Changing a nanobody against a HemN C-terminal domain-containing protein

The target was a HemN C-terminal domain-containing protein from Oscillospiraceae.

Target sequence: MSLTMLEEKTCSVFDIINSYNGITIEELIDNLNSKYADSFFFNAHVTLDDLIETNVLIGRLKIDNGCIFITERGKQYLNTLK

Starting nanobody, numbered sequentially along the chain: EVQLVESGGGLVQAGGSLRLSCAASGFTVSKYSMYWYRQAPGKEREWVAAINDAGIIAYADSVKGRFTISRDNSKNTVYLQMNSLKPEDTAVYYCNVLIRLGPYRYETYWGQGTQVTVSS

This is the structural model for those sequences.
């Protein structure tokens, strides 16, 4: 199965968030930097902030008390990308 | 000080309608993404609807076509018009705002909630 670059980035971010019961954005960045080169997320078209905000807007992620959580809607979407 | 106060909840027969209001203070509702969530007893809080600063709107599948989110910037208020209500819509409804303070910095604020009870 071939994923777009955005789908690959989303899967990577959601996998990390799904591994925790709440993760701070700082912890998320640390996890991403340990697994991928910085250029993986810092391009002109989609930033990590854009990805997070879009997926919170549509109910796939939730932010509460400074932590990011994946929702059931987000887990369902993640399963479609694997 | 950011505050969100929900109102408009109540007891309604299945098939009925209610309009919830979320009066905001300490920020301008048109500048941020505003959300409605709900929580039934013994269940996790569930996303219902959202409207962002650009006016882009999204709904949960279970309410699409029945619920409408809107805002009135002159009153700094967000609404949830709920039509064709079902017993499974019974929950405490919460208003929520996501405020971005800078790159990778977010704050969230919640209202106290308003009870919606739909009888069959």
């Amino acid at each position: 199965m071939s994923l777009t670059m955005l789908e690959e980035k989303t899967c990577s971010v959601f996998d990390i968030i799904n591994s925790y019961n709440g993760i701070t954005i700082e912890e998320l960045i640390d996890n991403l930097n340990s697994k991928y080169a910085d250029s993986f997320f810092f391009n002109a078209h989609v930033t990590l902030d854009d990805l997070i905000e879009t997926n919170v807007l549509i109910g796939r992620l939730k932010i509460d008390n400074g932590c990011i959580f994946i929702t059931e809607r987000g887990k369902q979407y993640l399963n479609t990308l694997k | 000080e950011v505050q969100l106060v929900e109102s408009g909840g109540g007891l309604v027969q299945a098939g009925g309608s209610l309009r919830l209001s979320c009066a905001a203070s300490g920020f301008t509702v048109s500048k941020y993404s505003m959300y409605w969530y709900r929580q039934a007893p013994g269940k996790e809080r569930e996303w219902v609807a959202a409207i962002n600063d650009a006016g882009i709107i999204a709904y949960a599948d279970s309410v699409k076509g029945r619920f409408t989110i809107s805002r009135d910037n002159s009153k700094n208020t967000v609404y949830l018009q709920m039509n064709s209500l079902k017993p499974e819509d019974t929950a405490v409804y919460y208003c929520n705002v996501l405020i971005r303070l800078g790159p990778y910095r977010y704050e969230t604020y919640w209202g106290q909630g308003t009870q919606v009870t739909v009888s069959s």

All structures and effects on binding described here were computed, and none was measured.

Round 1. The binder received two replacements, N to V at position 52 and Y to R at position 104. N52, in CDR2, had rested on target L57. Y104, in CDR3, had packed against target I25, I29, F42, L48 and D49, with a backbone hydrogen bond to D49. The variant ranked far lower than the parent sequence and gave no reliable complex. Arginine may have suited that largely hydrophobic patch poorly, though valine could also have been responsible.

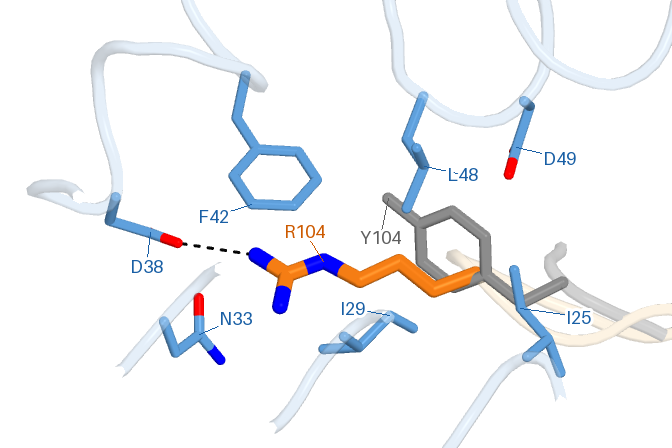
Y to R at position 104 near target I25, I29, F42 and D49, with the old side chain gray, the new one orange and the target's residues blue. Only one of the repeated predictions is pictured each time, with dashes for its possible hydrogen bonds; only those that persist from model to model count as bonds in the text.

Round 2. The replacements were I to F at position 51, N to Q at 52 and T to V at 108. Binder I51 had grazed target L57 beside N52, while T108 had packed on target I63 and hydrogen-bonded to its backbone. Predicted binding was much weaker, and the pose was uncertain. Valine resembles threonine in shape but lacks its hydroxyl, one possible cost alongside two larger side chains in CDR2.

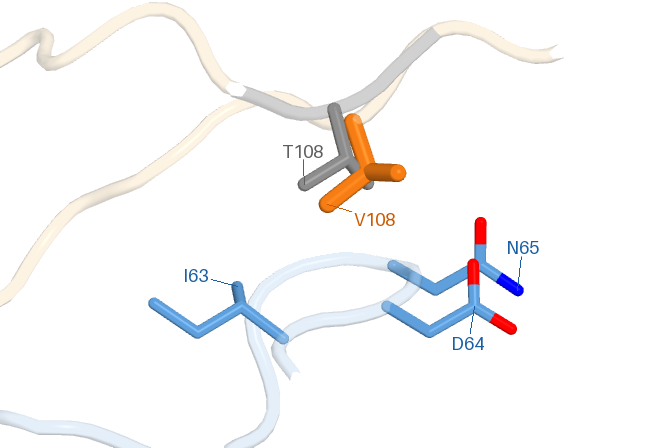
T to V at position 108, overlaid on the parent pose, with target I63, D64 and N65.

Round 3. The same binder positions, facing target L57 and I63, changed differently: I to V at 51, N to I at 52 and T to L at 108. This design also ranked far worse, with no dependable placement. Added hydrophobicity beside hydrophobic target residues was apparently not enough, perhaps because shape mattered too.

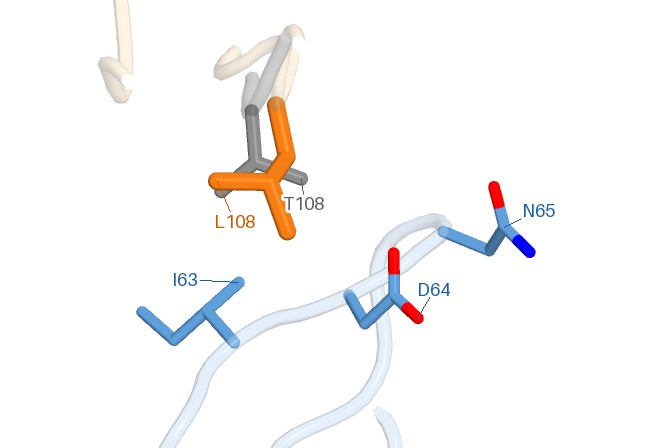
T to L at position 108, overlaid on the parent pose, with target I63, D64 and N65.

Round 4. N to S at position 52 came with Y to H at position 104, changing the binder's contacts with target L57 and the patch around I25. The pair was predicted to bind better and became the parent sequence. S52 still packed on L57. H104 kept target I25, I29 and D49, including the backbone hydrogen bond, but gave up F42 and L48, and binder T108 lost its hydrogen bond. These losses did not explain the gain, although a small polar residue at 52 and a compact ring at 104 may simply have fitted more easily.

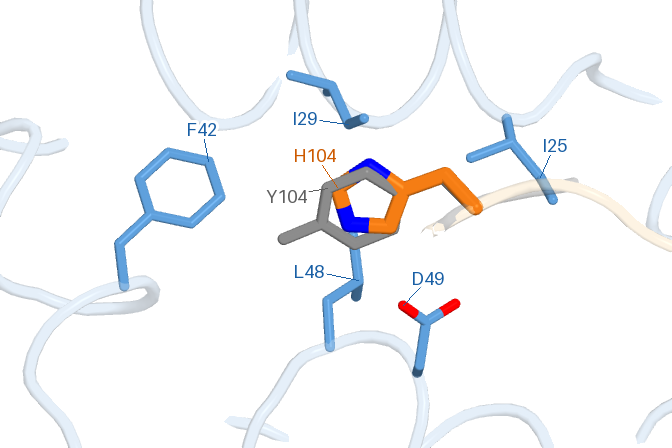
Y to H at position 104, with target I25, I29, F42, L48 and D49.

Round 5. The only replacement was Y to K at position 35 in CDR1, where the tyrosine had lain against target V56 and L57. The variant ranked much lower, and no convincing complex emerged. Lysine probably removed a broad packing surface while placing a charge against two aliphatic side chains.

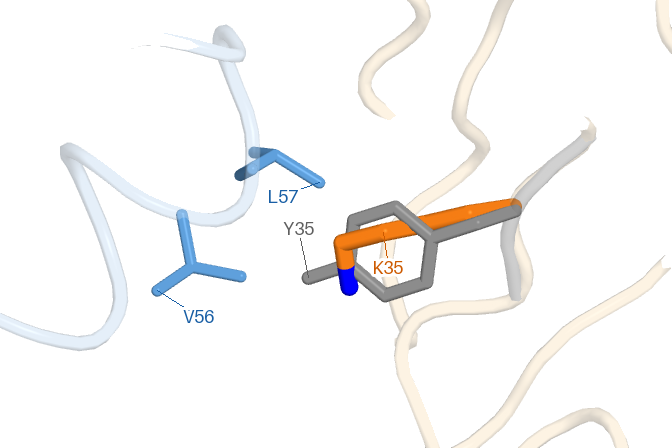
Y to K at position 35, overlaid on the parent pose, with target V56 and L57.

Round 6. Y to M at position 35 was combined with H to N at 104 and T to K at 108. The old residues had touched, respectively, target V56 and L57, target I25, I29 and D49, and target I63. Predicted binding was far weaker, without a trustworthy pose. Losing two rings could have undermined the packing, as could a charge beside I63.

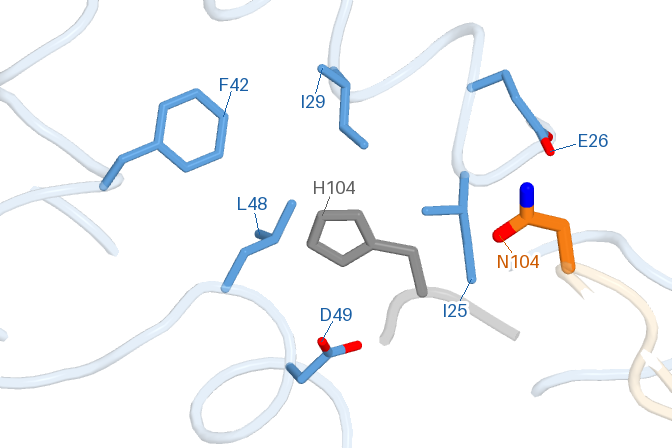
H to N at position 104, overlaid on the parent pose, with target I25, I29 and D49.

Round 7. The binder changed from R to Y at position 100 and from T to D at 108. R100 had formed salt bridges with target D49 and E53, and T108 had rested on I63. The result ranked far below the parent sequence and could not be placed reliably. Both replacements made the binder more negative against an acidic surface, which plausibly hurt.

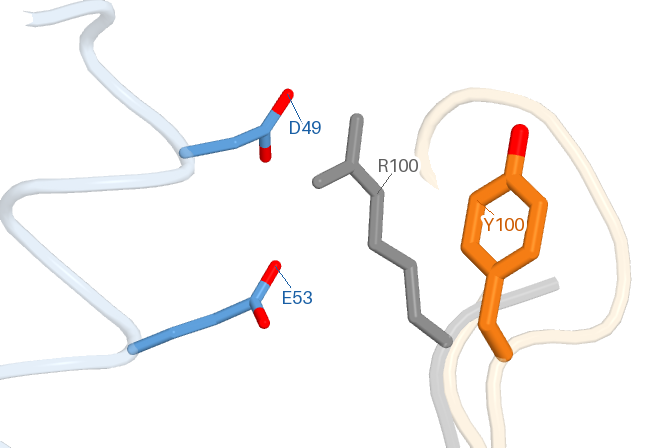
R to Y at position 100, overlaid on the parent pose, with target D49 and E53.

Round 8. CDR3 received P to R at position 103, Y to F at 106 and E to A at 107. P103 had brushed target D49, and E107 had made no lasting contact. Y106 had packed on target I25, E53 and I63 and hydrogen-bonded to D49 and E53. This variant ranked higher and became the parent sequence. F106 lost those hydrogen bonds but added packing on target D49 and I52, while R103 only skimmed F42 and D49 and A107 made no steady contact. Elsewhere, binder Y35 gained a hydrogen bond to the target L57 backbone, H104 gained another to D49, and Y37 packed on K62. Better ring seating or a more positive loop could have helped, but the replacements were not tested separately.

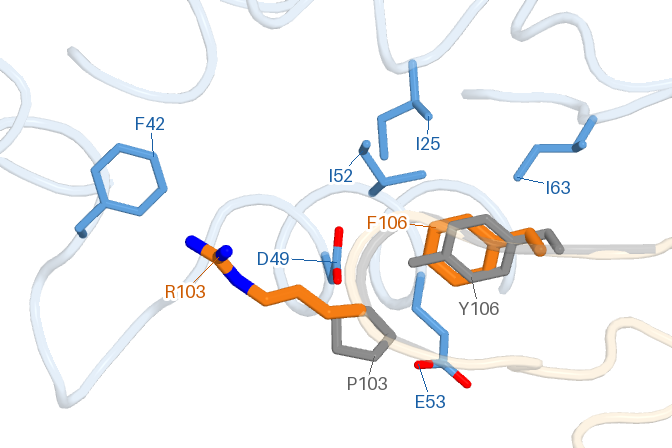
Y to F at position 106 and P to R at 103, with target I25, F42, D49, I52, E53 and I63.

Round 9. The replacements were S to G at position 52, I to N at 56 and T to Y at 108. Binder S52 had packed on target L57, which binder I56 touched lightly, and T108 lay on target I63 with its hydrogen bond restored. The design was predicted to bind much worse, and its pose was unresolved. Tyrosine may have crowded the I63 site, or the CDR2 changes may have left L57 poorly covered.

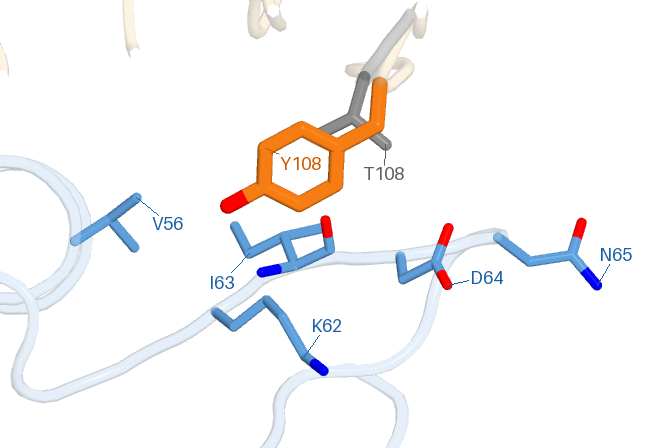
T to Y at position 108, overlaid on the parent pose, with target K62, I63 and D64.

Round 10. R to Y at position 100 returned, now with F to K at 106. R100 had paired with target D49 and E53, and F106 had contacted I25, D49, I52, E53 and I63. The variant ranked far worse and yielded no credible complex. Lysine supplied a positive charge, but probably at a site where three target isoleucines favored a ring.

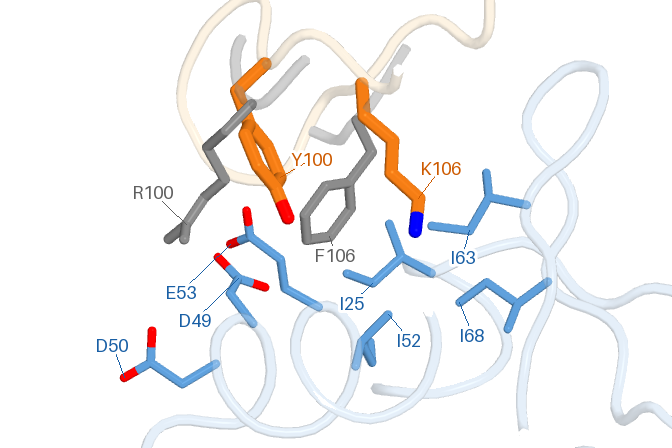
R to Y at position 100 and F to K at 106, overlaid on the parent pose, with target I25, D49, I52, E53 and I63.

Round 11. A to E at position 50 accompanied R to K at 100. Binder A50 had sat against target L57, and R100 had bridged D49 and E53. Predicted binding fell sharply, and the placement was uncertain. Glutamate against leucine might alone have accounted for this, so it remained unclear whether lysine could substitute for arginine.

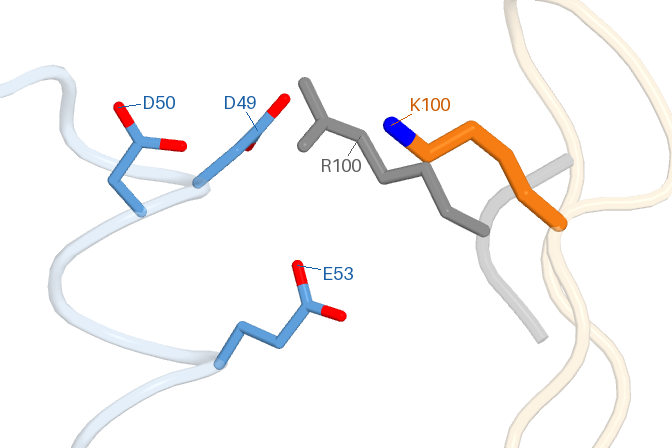
R to K at position 100, overlaid on the parent pose, with target D49, D50 and E53.

Round 12. Three CDR3 residues changed: L to P at position 98, R to H at 100 and R to L at 103. L98 had packed on target V56 and I63, R100 had held the salt bridges, and R103 had grazed F42 and D49. The design ranked much lower, with no reliable pose. Two positive charges were removed near target acids, and proline may also have distorted the base of the loop.

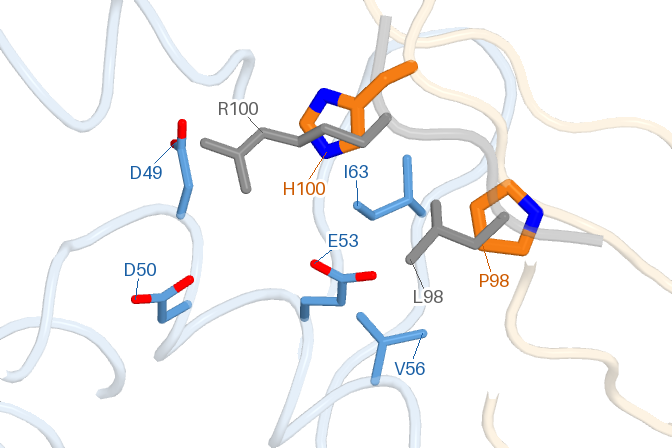
R to H at position 100 and L to P at 98, overlaid on the parent pose, with target D49, E53, V56 and I63.

Round 13. S to D at position 33 altered a CDR1 residue that had only light contact with target L57. The variant was predicted to bind far worse and gave no convincing complex. The new carboxylate would have sat near both L57 and target E53, so poor solvation or charge repulsion was a likely cause.

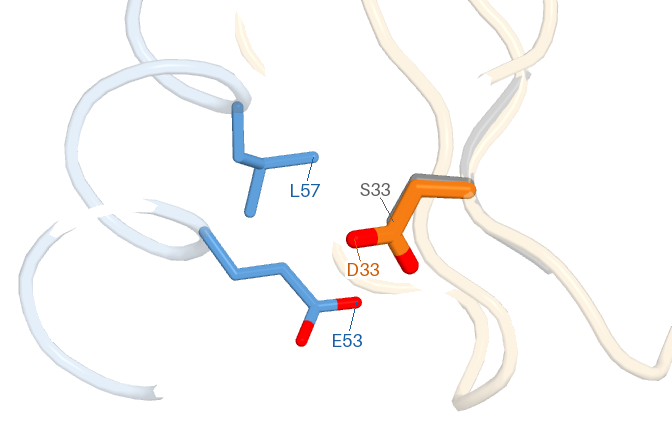
S to D at position 33, overlaid on the parent pose, with target E53 and L57.

Round 14. L to P at position 101 changed a CDR3 residue with no persistent target contact. Predicted binding was about the same, and the parent sequence was kept. P101 likewise stayed clear of the target, while binder L98 gained packing on target E53 and Y37 lost K62. Distance from the interface probably made this position tolerant.

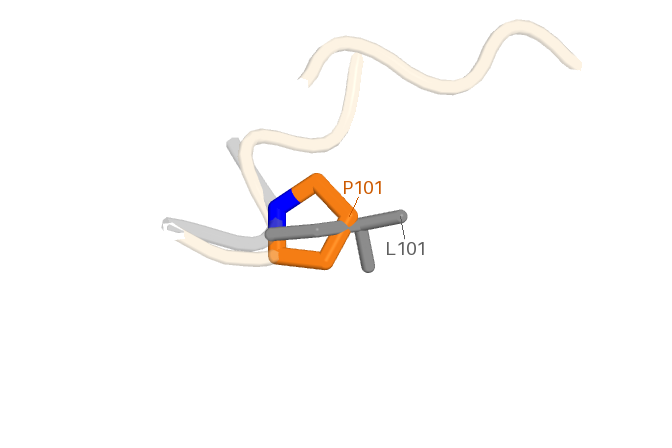
L to P at position 101, with no target residue close enough to be drawn.

Round 15. The replacement was A to P at position 50, where alanine had packed on target L57. The variant ranked about level with the parent sequence and was not carried forward. P50 kept the L57 contact, although binder Y37 again lost target K62. A compact nonpolar side chain seemed sufficient here.

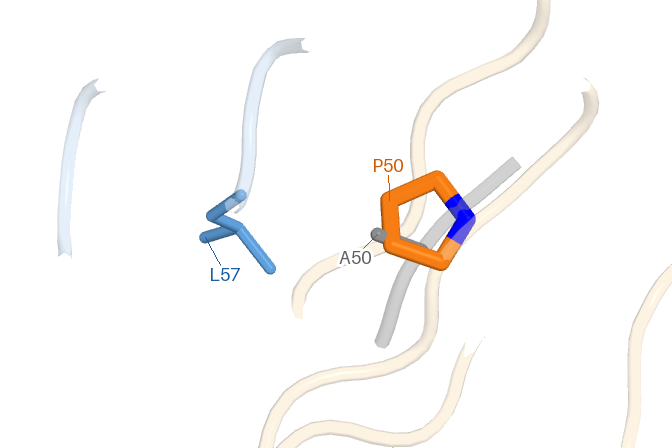
A to P at position 50, with target L57.

Round 16. A to Y at position 58 changed a CDR2 residue that was by then only brushing target L57 and I58. This design ranked better and became the parent sequence. Y58 packed on both residues, suggesting that its ring covered hydrophobic surface that alanine had left exposed.

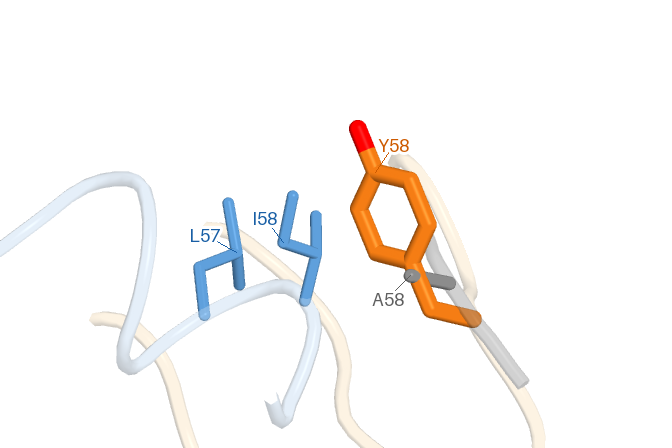
A to Y at position 58, with target L57 and I58.

The best design carried the replacements from rounds 4, 8 and 16. It ranked far higher than the starting nanobody and had a confidently predicted interface.

Final sequence: EVQLVESGGGLVQAGGSLRLSCAASGFTVSKYSMYWYRQAPGKEREWVAAISDAGIIYYADSVKGRFTISRDNSKNTVYLQMNSLKPEDTAVYYCNVLIRLGRHRFATYWGQGTQVTVSS

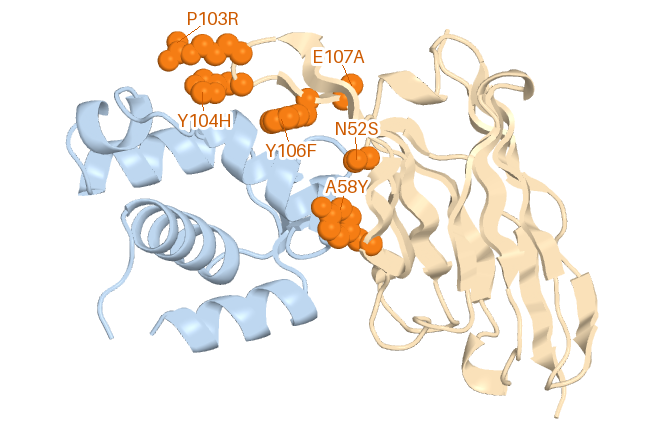
The whole final complex, with the target pale blue, the binder pale orange and the side chains that differ from the start as orange spheres.

The predictions favored broad coverage of target V56, L57 and I58. Binder Y35 and Y58 supplied aromatic rings, with alanine or proline at 50 and a small serine at 52. Framework W47 extended the contact to target G59 and R73, while Y37 and R45 engaged K62 and W110 engaged D64.

In CDR3, the favored arrangement paired binder R100 with target D49, D50 and E53. H104 covered target I25 and I29 while hydrogen-bonding to D49, F106 lay against I25, I52 and I63, and L98 and T108 flanked I63. Every variant that changed R100 or T108 ranked far lower, though each carried other replacements too.

The clearest things to avoid, on these predictions, were lysine at binder position 35 and aspartate at 33. More tentatively, the predictions argued against charged side chains on the hydrophobic patches and against losing positive charge opposite the target's acidic helix.